# Fitting a minibinder to an extended strand of a DUF1120 protein

An extended protein strand poses two chemical problems for a binder. Its backbone amides and carbonyls need hydrogen-bond partners in the correct register, while its side chains need a surface that matches their size and polarity. Such a strand, together with neighboring loops and the end of the chain, formed the site on the target, a DUF1120 domain-containing protein from Lysobacter lactosilyticus.

Target sequence: MKLFPSLLASGVLVFAVGNAHASTADLSVTGSITPDACTMSLTNNGDVDLGILDISTMNGAAVNPLVDQVVDVAIACTAPVKFATIATEDRPGTSYTPGNDYFGLNNAANGAPIGHYTIKAGTGMADGTAATVISSLDVLAWTSPAGGVKVEHGTGAKYTAVGSTVSGPAAATNASWKLTISPTIAPVDTLALTGPQDIDGRMTLTVVYL

Starting sequence of the 64-residue minibinder: SELVDTTAPEDATSLPVEFNGKRYEVELIGGRPLKDYKIGELYNAPFTDDDGKRWILHFRVSEK

This is the structural model for those sequences.
Amino acid sequence: MKLFPSLLASGVLVFAVGNAHASTADLSVTGSITPDACTMSLTNNGDVDLGILDISTMNGAAVNPLVDQVVDVAIACTAPVKFATIATEDRPGTSYTPGNDYFGLNNAANGAPIGHYTIKAGTGMADGTAATVISSLDVLAWTSPAGGVKVEHGTGAKYTAVGSTVSGPAAATNASWKLTISPTIAPVDTLALTGPQDIDGRMTLTVVYL
Amino acid sequence: SELVDTTAPEDATSLPVEFNGKRYEVELIGGRPLKDYKIGELYNAPFTDDDGKRWILHFRVSEK
Repeated sequence: MKLFPSLLASGVLVFAVGNAHASTADLSVTGSITPDACTMSLTNNGDVDLGILDISTMNGAAVNPLVDQVVDVAIACTAPVKFATIATEDRPGTSYTPGNDYFGLNNAANGAPIGHYTIKAGTGMADGTAATVISSLDVLAWTSPAGGVKVEHGTGAKYTAVGSTVSGPAAATNASWKLTISPTIAPVDTLALTGPQDIDGRMTLTVVYL
Repeated sequence: SELVDTTAPEDATSLPVEFNGKRYEVELIGGRPLKDYKIGELYNAPFTDDDGKRWILHFRVSEK
């Protein structure tokens, strides 16, 4: 019998198998490998045009909710795939309202936030059949809030998928859902506008395979 | 497509895969240990080969 390092020498009974083995708990894995051939498409390539907003008709001292906008998201693959999406805020620090569920619209010339938007995901489809829009922090436990999945960024970012809360994401060749975008303009007095102001929001959806 | 047949410890967070004559450790999403995958269900894990090309491993887990 061979002794191990000095800190362990006194407990030598356990050395009967310093090699007690994870091999008794191995799992078998079978499958196949294909090129990454999933594509995402968005309504109007993800371009959301809020049109020309006449500030003379807007609230000077209160927020200005705008009409909701809908973007269809579709993912098409060459084989059934389990996947989720996760969102990144591309205009950080420009949201009128703080929080992981508020996305920015950039700043006005005076440095004030122009506003924010929120996003809910719903109306899921998987291979031609209705599927629940679900979310998870850890890809293990899935929920489906009433009124749709709130899209969040930063430390609150969650995986969004289509499937069920019981089984999780469906393996689908084609999946789709709708994003409802709810924009809000800040009280226009805070913007100190002296001419036309561009509204410039941006977020990125990233596909994650499961 | 290439076929895969491998084994790994139940607490592994990556899979050893031989592909095109090379060995890869394909990372599982979110550090999810292999034992947390449902037996017989289809799952996916992306990886990048040494040439920078992206691939998807489609896999199922079984007891043996």

All structures described here were computed, and every reported effect came from evaluating a predicted interface rather than from measurement.

In the starting model, the binder's first and fifth strands paired with the target segment from Ala25 to Asp36. Its fourth strand and nearby loops met a second target patch around Lys82 and Leu210. Each trial altered the working design, meaning the best design found up to that point.

## Trial 1: Glu2Gln

With Glu2Gln in place, binding was expected to stay level with the starting design. Glu2, in the binder's first strand, made a backbone hydrogen bond with target Ile33, and glutamine kept it. A bond between main-chain atoms does not require a particular side chain, which probably explained why the charge was dispensable. The change was not kept.

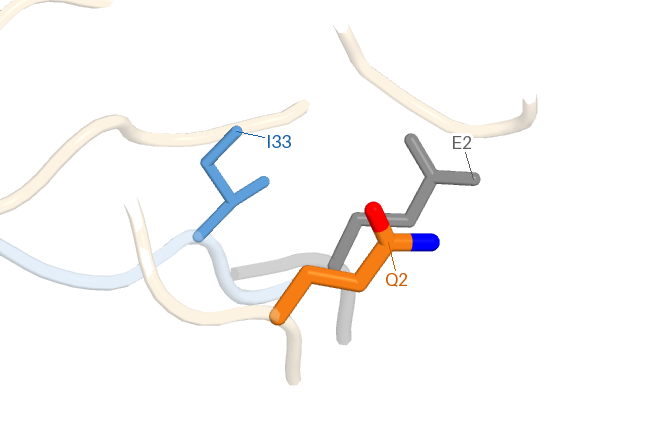
Glu2Gln beside target Ile33, with the old side chain in gray, the new one in orange and target residues in blue. Throughout, dashed lines are the polar contacts of just the one model drawn; the text follows the consensus of the predictions, so the two can differ.

## Trial 2: Lys35Leu

Introducing Lys35Leu gave no real shift in predicted binding. Lysine at this binder loop position only grazed target Leu27, and leucine came no closer to packing against it. A hydrophobic side chain gains little unless it reaches a surface it can bury. Lys35 stayed.

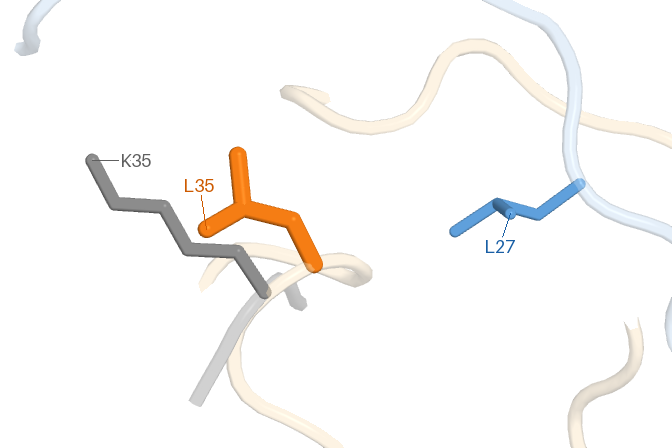
Lys35Leu near target Leu27.

## Trial 3: Leu57Tyr

The short verdict on Leu57Tyr was that binding was predicted to improve. From the binder's fifth strand, leucine had packed only against target Ile33, whereas tyrosine covered target Val29, Gly31, Ser32 and Ile33. Glycine has no side chain, so it plausibly left room for a flat ring to lie across the strand. Binder Val4 lost its packing on target Gly31, while binder Asp5 gained a hydrogen bond to that residue's backbone. Tyr57 entered the working design.

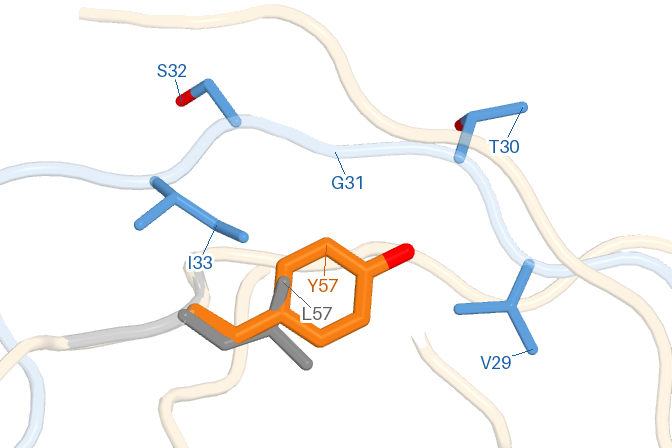
Leu57Tyr along the target strand from Val29 to Ile33.

## Trial 4: Glu41Val

The predicted affinity conferred by Glu41Val trailed that of the working design. Glu41, in a binder loop, had formed a salt bridge with target Lys82, which the uncharged valine scarcely reached. A new hydrogen bond from binder Ser62 to the backbone of target Ser28 apparently did not make up for the lost ion pair. Glutamate was retained.

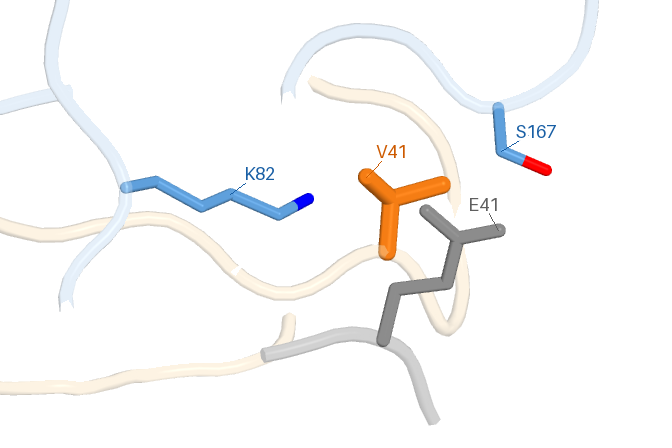
Glu41Val with target Lys82 and Ser167.

## Trial 5: Asn44Thr

Applied to the working design, Asn44Thr was predicted to disfavor binding. Asn44, in the binder's fourth strand, packed on target Val81, hydrogen-bonded to the backbone of target Lys82 and paired through its own backbone with target Leu210. Threonine preserved only the bond to Lys82. Its branch close to the main chain may have fitted this junction poorly, and the change was dropped.

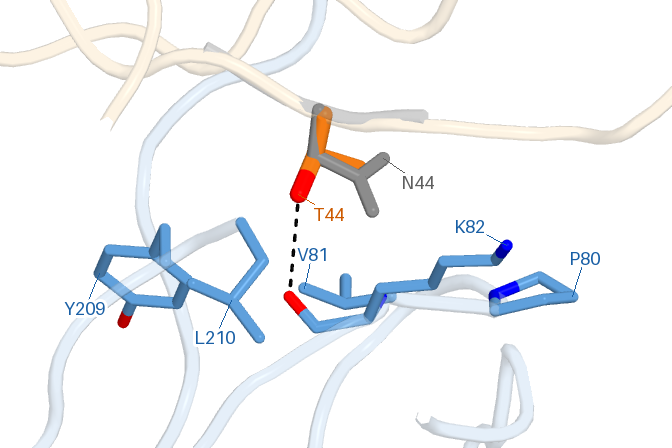
Asn44Thr among target Pro80, Val81, Lys82, Tyr209 and Leu210.

## Trial 6: Phe47Lys

Once Phe47Lys was included, binding was expected to remain about the same. Phenylalanine in the binder's fourth strand had packed on target Ile33, while lysine made no lasting contact. Binder Lys53, however, now packed on target Pro35. That gain may have offset the loss, or the other binder residues around target Ile33 may have sufficed. Phe47 remained.

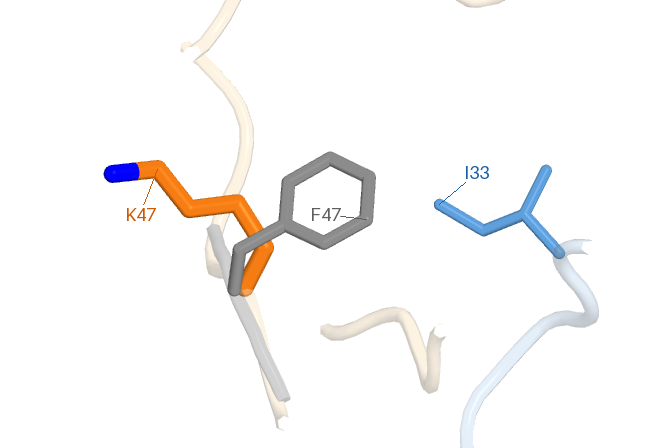
Phe47Lys beside target Ile33.

## Trial 7: Tyr43Arg

Introducing Tyr43Arg brought a decline in predicted binding. The tyrosine, also in the binder's fourth strand, had packed on target Leu210. Arginine hydrogen-bonded to that residue's backbone but placed a positive charge near target Lys82, a likely source of repulsion.

The disturbance also spread. Binder Ile29 lost its packing on target Val208, and binder Arg32 lost its packing on target Leu140. Binder Leu42 gained contact with target Pro80 but gave up a backbone hydrogen bond to target Lys82. The change was discarded.

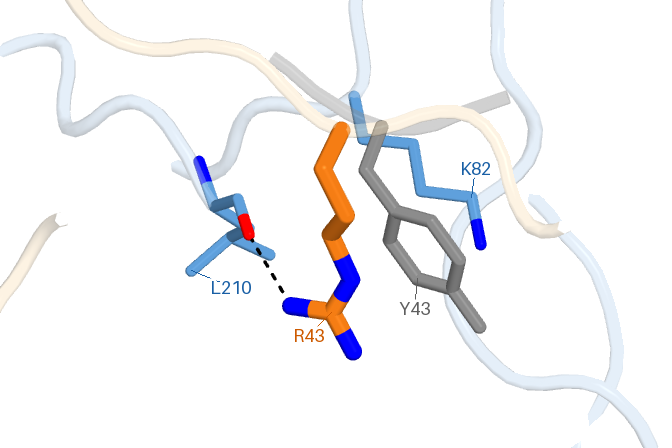
Tyr43Arg with target Lys82 and Leu210.

## Trial 8: Asn44Asp

In short, Asn44Asp was predicted to weaken binding. Aspartate held none of the asparagine's contacts with target Val81, Lys82 and Leu210, and neighboring binder Tyr43 also came away from Leu210. Although similar in shape to asparagine, aspartate is charged and cannot donate a side-chain hydrogen bond, so it may have been a poor partner for the target backbone here. It was not adopted.

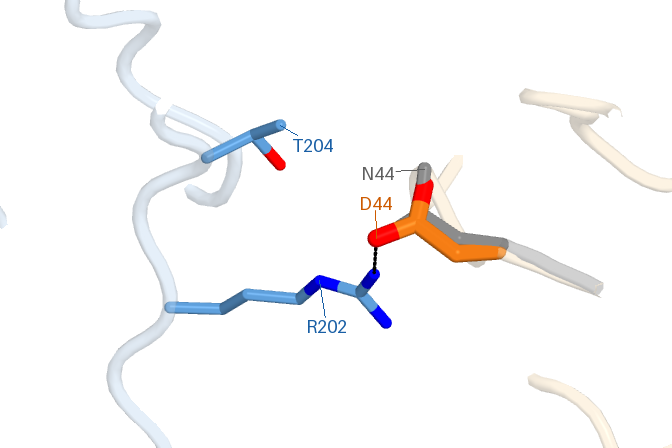
Asn44Asp with target Arg202 and Thr204, showing the old binder superimposed on the new pose.

## Trial 9: Leu34Lys

The computed affinity of Leu34Lys roughly equaled that of the working design. Leucine in this binder loop had packed on target Leu27 and Val29. Lysine kept the Leu27 contact, presumably through the hydrocarbon portion of its side chain. Elsewhere, binder Leu42 gained packing on target Pro80, and binder Asn44 lost its backbone bond with target Leu210. Leu34 was left in place.

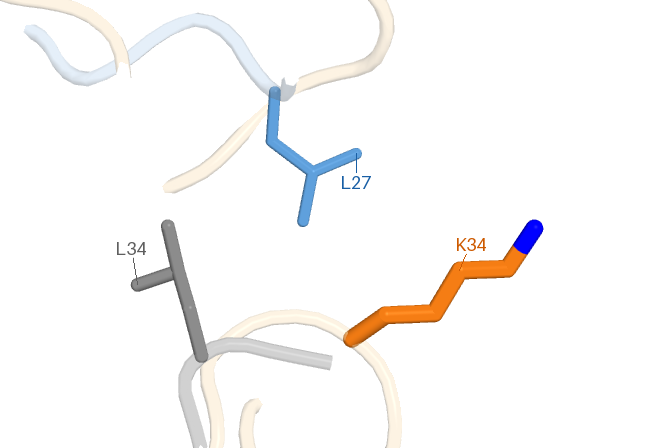
Leu34Lys near target Leu27, with the old binder overlaid on the new pose.

## Trial 10: Leu34Tyr

Applied to the working design, Leu34Tyr was essentially neutral for predicted binding. Tyrosine preserved the packing on target Leu27 and Val29 and added a hydrogen bond to the Leu27 backbone. However, binder Ala8 lost its backbone bond with target Leu27, and binder Glu10 lost both its backbone bond and its packing with target Ala25. The local gain seemed to be paid for in strand pairing, and leucine again stayed.

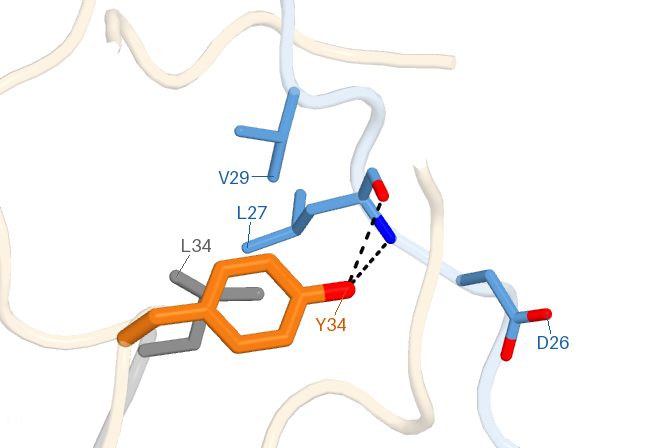
Leu34Tyr with target Asp26, Leu27 and Val29.

## Trial 11: Glu41Asn

With Glu41Asn, binding was expected to decrease relative to the working design. The complex could not be modelled with confidence, so the new contacts were unknown. Asparagine, like valine, lacks the charge needed for a salt bridge with target Lys82, and the two results together suggested that this charge mattered. Glu41 was kept.

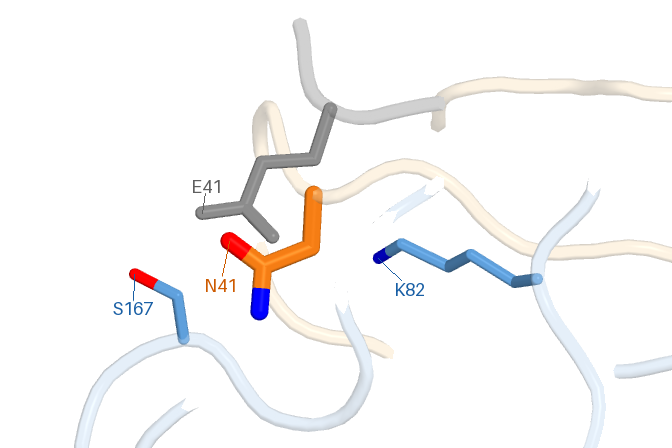
Glu41Asn with target Lys82 and Ser167.

## Trial 12: Asn44Ser

Introducing Asn44Ser produced an improvement in predicted binding. Serine only brushed target Val81, Tyr209 and Leu210, and the asparagine's hydrogen bonds were no longer evident, so these contacts did not explain the gain. One possibility, consistent with the threonine and aspartate results, was that the position preferred a small, neutral, unbranched side chain. Ser44 joined the working design.

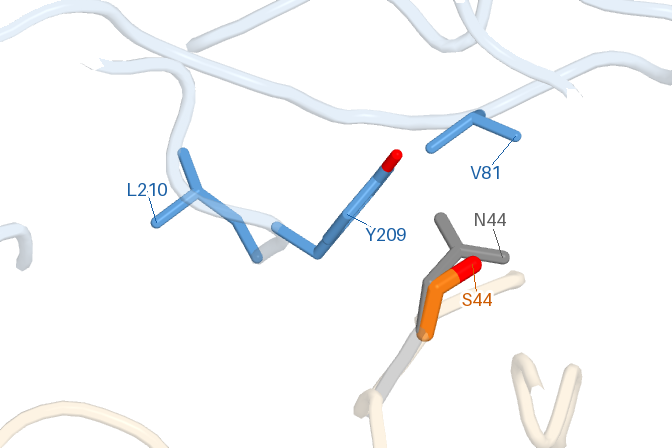
Asn44Ser with target Val81, Tyr209 and Leu210, showing the old binder superimposed on the new pose.

## Trial 13: Ile29Phe

For Ile29Phe, the short answer was that binding was expected to be stronger. Both side chains reached from a binder loop to pack on target Val139, Tyr159, Val208 and Leu210. Since the partners were unchanged, the benefit may have come from the larger aromatic ring filling this hydrophobic patch more completely. Phe29 was carried forward.

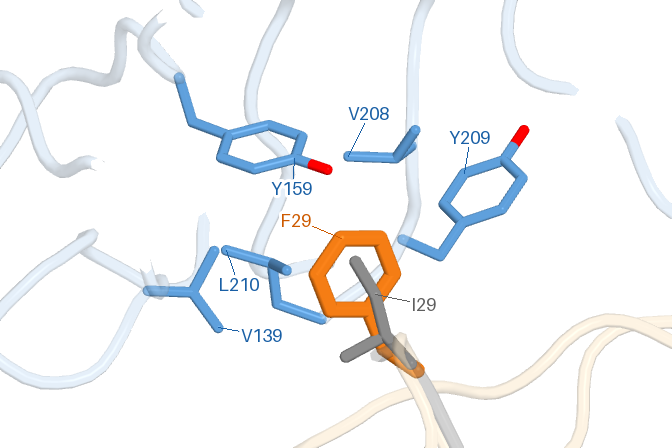
Ile29Phe against target Val139, Tyr159, Val208, Tyr209 and Leu210.

## Trial 14: Ala8Tyr, Phe29Ile, Arg54Tyr and Ile56Asn

The predicted affinity conferred by Ala8Tyr, Phe29Ile, Arg54Tyr and Ile56Asn together fell far below that of the working design. No reliable arrangement of the complex emerged, so only the former contacts could be examined.

Binder Ala8 had paired with the backbone of target Leu27, and binder Phe29 had occupied the hydrophobic patch. In the binder's fifth strand, Arg54 had met target Asp36 through a salt bridge, packing and a backbone bond. Ile56 had paired with target Thr34 and packed on target Asp36 and Tyr209. Removing a positive charge and hydrophobic bulk together was plausibly costly, but no single change could be blamed. All were discarded.

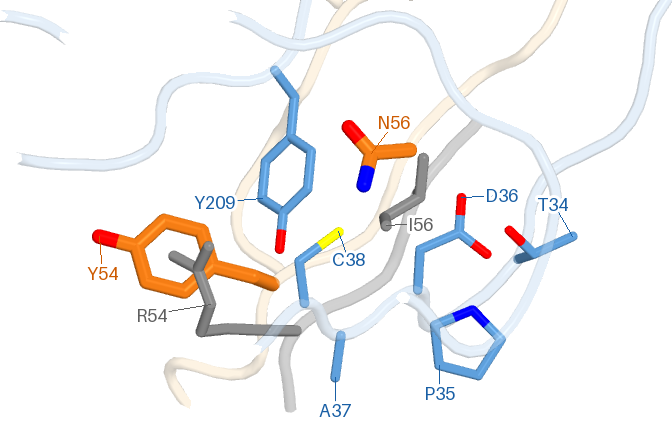
Ile56Asn and Arg54Tyr near target Thr34, Pro35, Asp36 and Tyr209.

## Trial 15: Thr6Val, Gly30Arg, Tyr43Val and Val61Thr

Applied together, Thr6Val, Gly30Arg, Tyr43Val and Val61Thr were predicted to favor binding. In the binder's first strand, Val6 kept the backbone bond with target Val29 but lost the threonine's packing. In the loop, Arg30 lightly touched target Leu137, Asp138 and Tyr159, where glycine had made no stable contact. Binder Val43 only skimmed target Leu210, whereas tyrosine had packed on both it and Lys82. In the fifth strand, Thr61 exchanged packing on target Leu27 for glancing contact with target Ser28 and Val29.

The clearer gains lay at neighboring positions. Binder Thr7 packed on target Asp26, binder Leu42 made a backbone hydrogen bond to target Lys82, and binder Ser44 bonded to the Lys82 backbone. The changes may have let the binder settle more favorably, although none could be credited alone. All entered the working design.

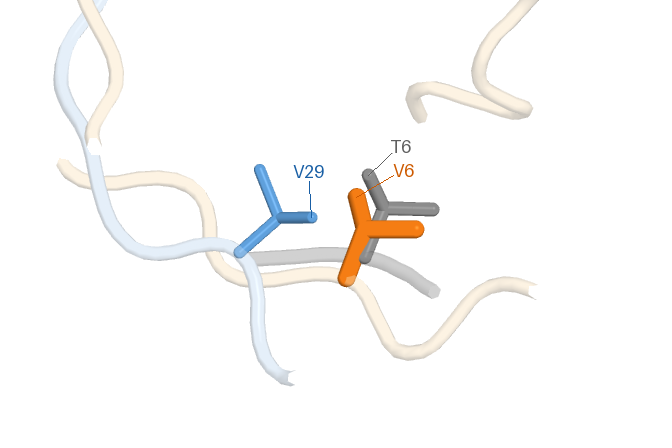
Thr6Val beside target Val29.

## Trial 16: Phe29Ile, Val43Tyr, Ser44Asn and Thr61Val

Once Phe29Ile, Val43Tyr, Ser44Asn and Thr61Val were combined, binding was expected to decrease. Each restored a starting residue. Binder Ile29 lacked the ring's contact with target Tyr159. Binder Asn44 kept the bond to target Lys82 and packed on target Val81, but lost serine's packing on target Tyr209 and backbone pairing with target Leu210. Binder His58 also lost a hydrogen bond to the backbone of target Pro80.

There were gains as well: binder Tyr43 packed on target Lys82 and Leu210, binder Val61 on target Leu27, and binder Arg30 on target Asp138, Val139 and Tyr159. Added packing therefore did not guarantee a better prediction. The result agreed with the single changes at binder positions 29 and 44, and the working design stood.

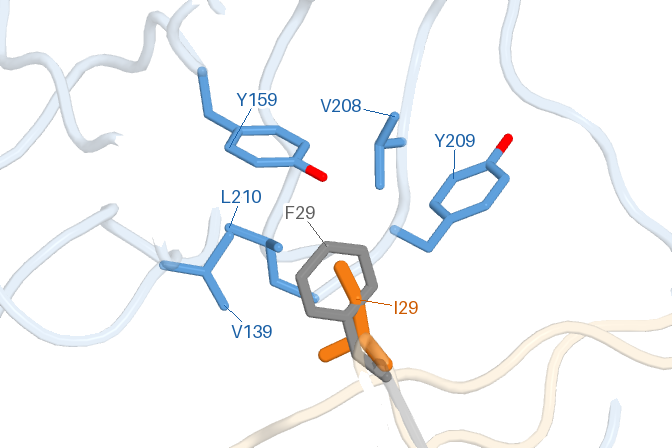
Phe29Ile against target Val139, Tyr159, Val208, Tyr209 and Leu210.

## Trial 17: Leu3Tyr, Pro9Ser, Glu10Pro and Tyr57Leu

Introducing Leu3Tyr, Pro9Ser, Glu10Pro and Tyr57Leu left predicted binding about where it was. In the binder's first strand, Tyr3 and Ser9 made only faint contacts, as their predecessors had. Binder Pro10 still packed on target Ala25 and Leu27 but lost the backbone bond to Ala25, consistent with proline's lack of an amide hydrogen.

Binder Leu57 again reached only target Ile33, and binder Asp5 lost its bond to target Gly31. Packing on target Val29 was gained by binder Val6 and lost by binder Leu34. These contacts did not explain why giving up Tyr57 cost so little; the accompanying changes may have compensated. The set was not adopted.

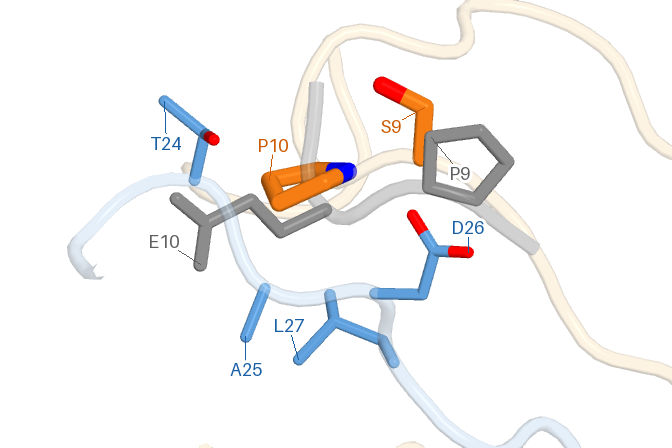
Glu10Pro and Pro9Ser along target Thr24, Ala25, Asp26 and Leu27.

## Trial 18: Arg60Thr

In brief, Arg60Thr made little or no difference to predicted binding. Both residues made the same backbone hydrogen bond from the binder's fifth strand to target Thr30. As at binder position 2, the main chain appeared to do the work. Arg60 was retained.

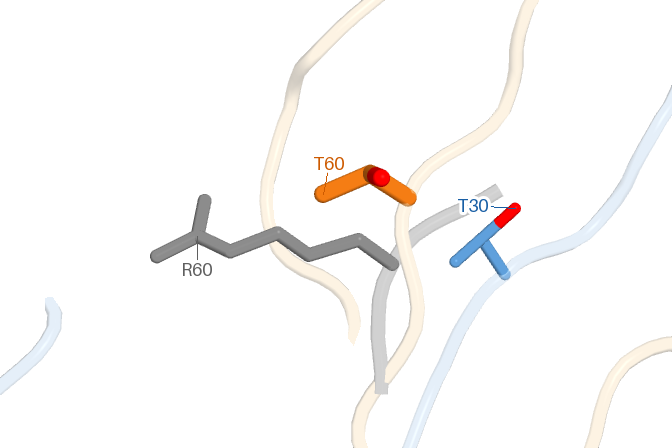
Arg60Thr beside target Thr30.

## What the target asked of a binder

The best design overall was the one reached in trial 15, which differed from the start by Thr6Val, Ile29Phe, Gly30Arg, Tyr43Val, Asn44Ser, Leu57Tyr and Val61Thr. It was predicted to bind far better than the starting design, and its interface was modelled with confidence.

Final sequence: SELVDVTAPEDATSLPVEFNGKRYEVELFRGRPLKDYKIGELVSAPFTDDDGKRWIYHFRTSEK

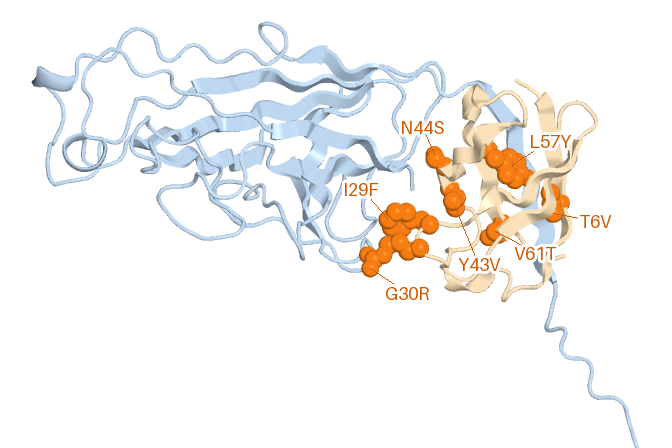
The whole final complex, with the target in pale blue, the binder in pale orange and side chains that differ from the start as orange spheres.

The predictions favored a binder that paired its first and fifth strands with the target segment from Ala25 to Asp36. On that framework, they favored aromatic side chains at two binder positions: Phe29 against target Val139, Tyr159, Val208 and Leu210, and Tyr57 across target Gly31, although the latter's advantage may have depended on context. Near target Lys82, they favored a negative charge at binder position 41 and a small, neutral serine at position 44. Binder Arg54, opposite target Asp36, and Ile56, against target Tyr209, appeared worth preserving, though neither was tested alone.

Binder positions 2, 34, 35, 47 and 60 tolerated the substitutions tried. The changes to avoid, according to the predictions, were removing the charge at binder position 41, placing arginine at position 43 beside target Lys82, and putting threonine or aspartate at position 44.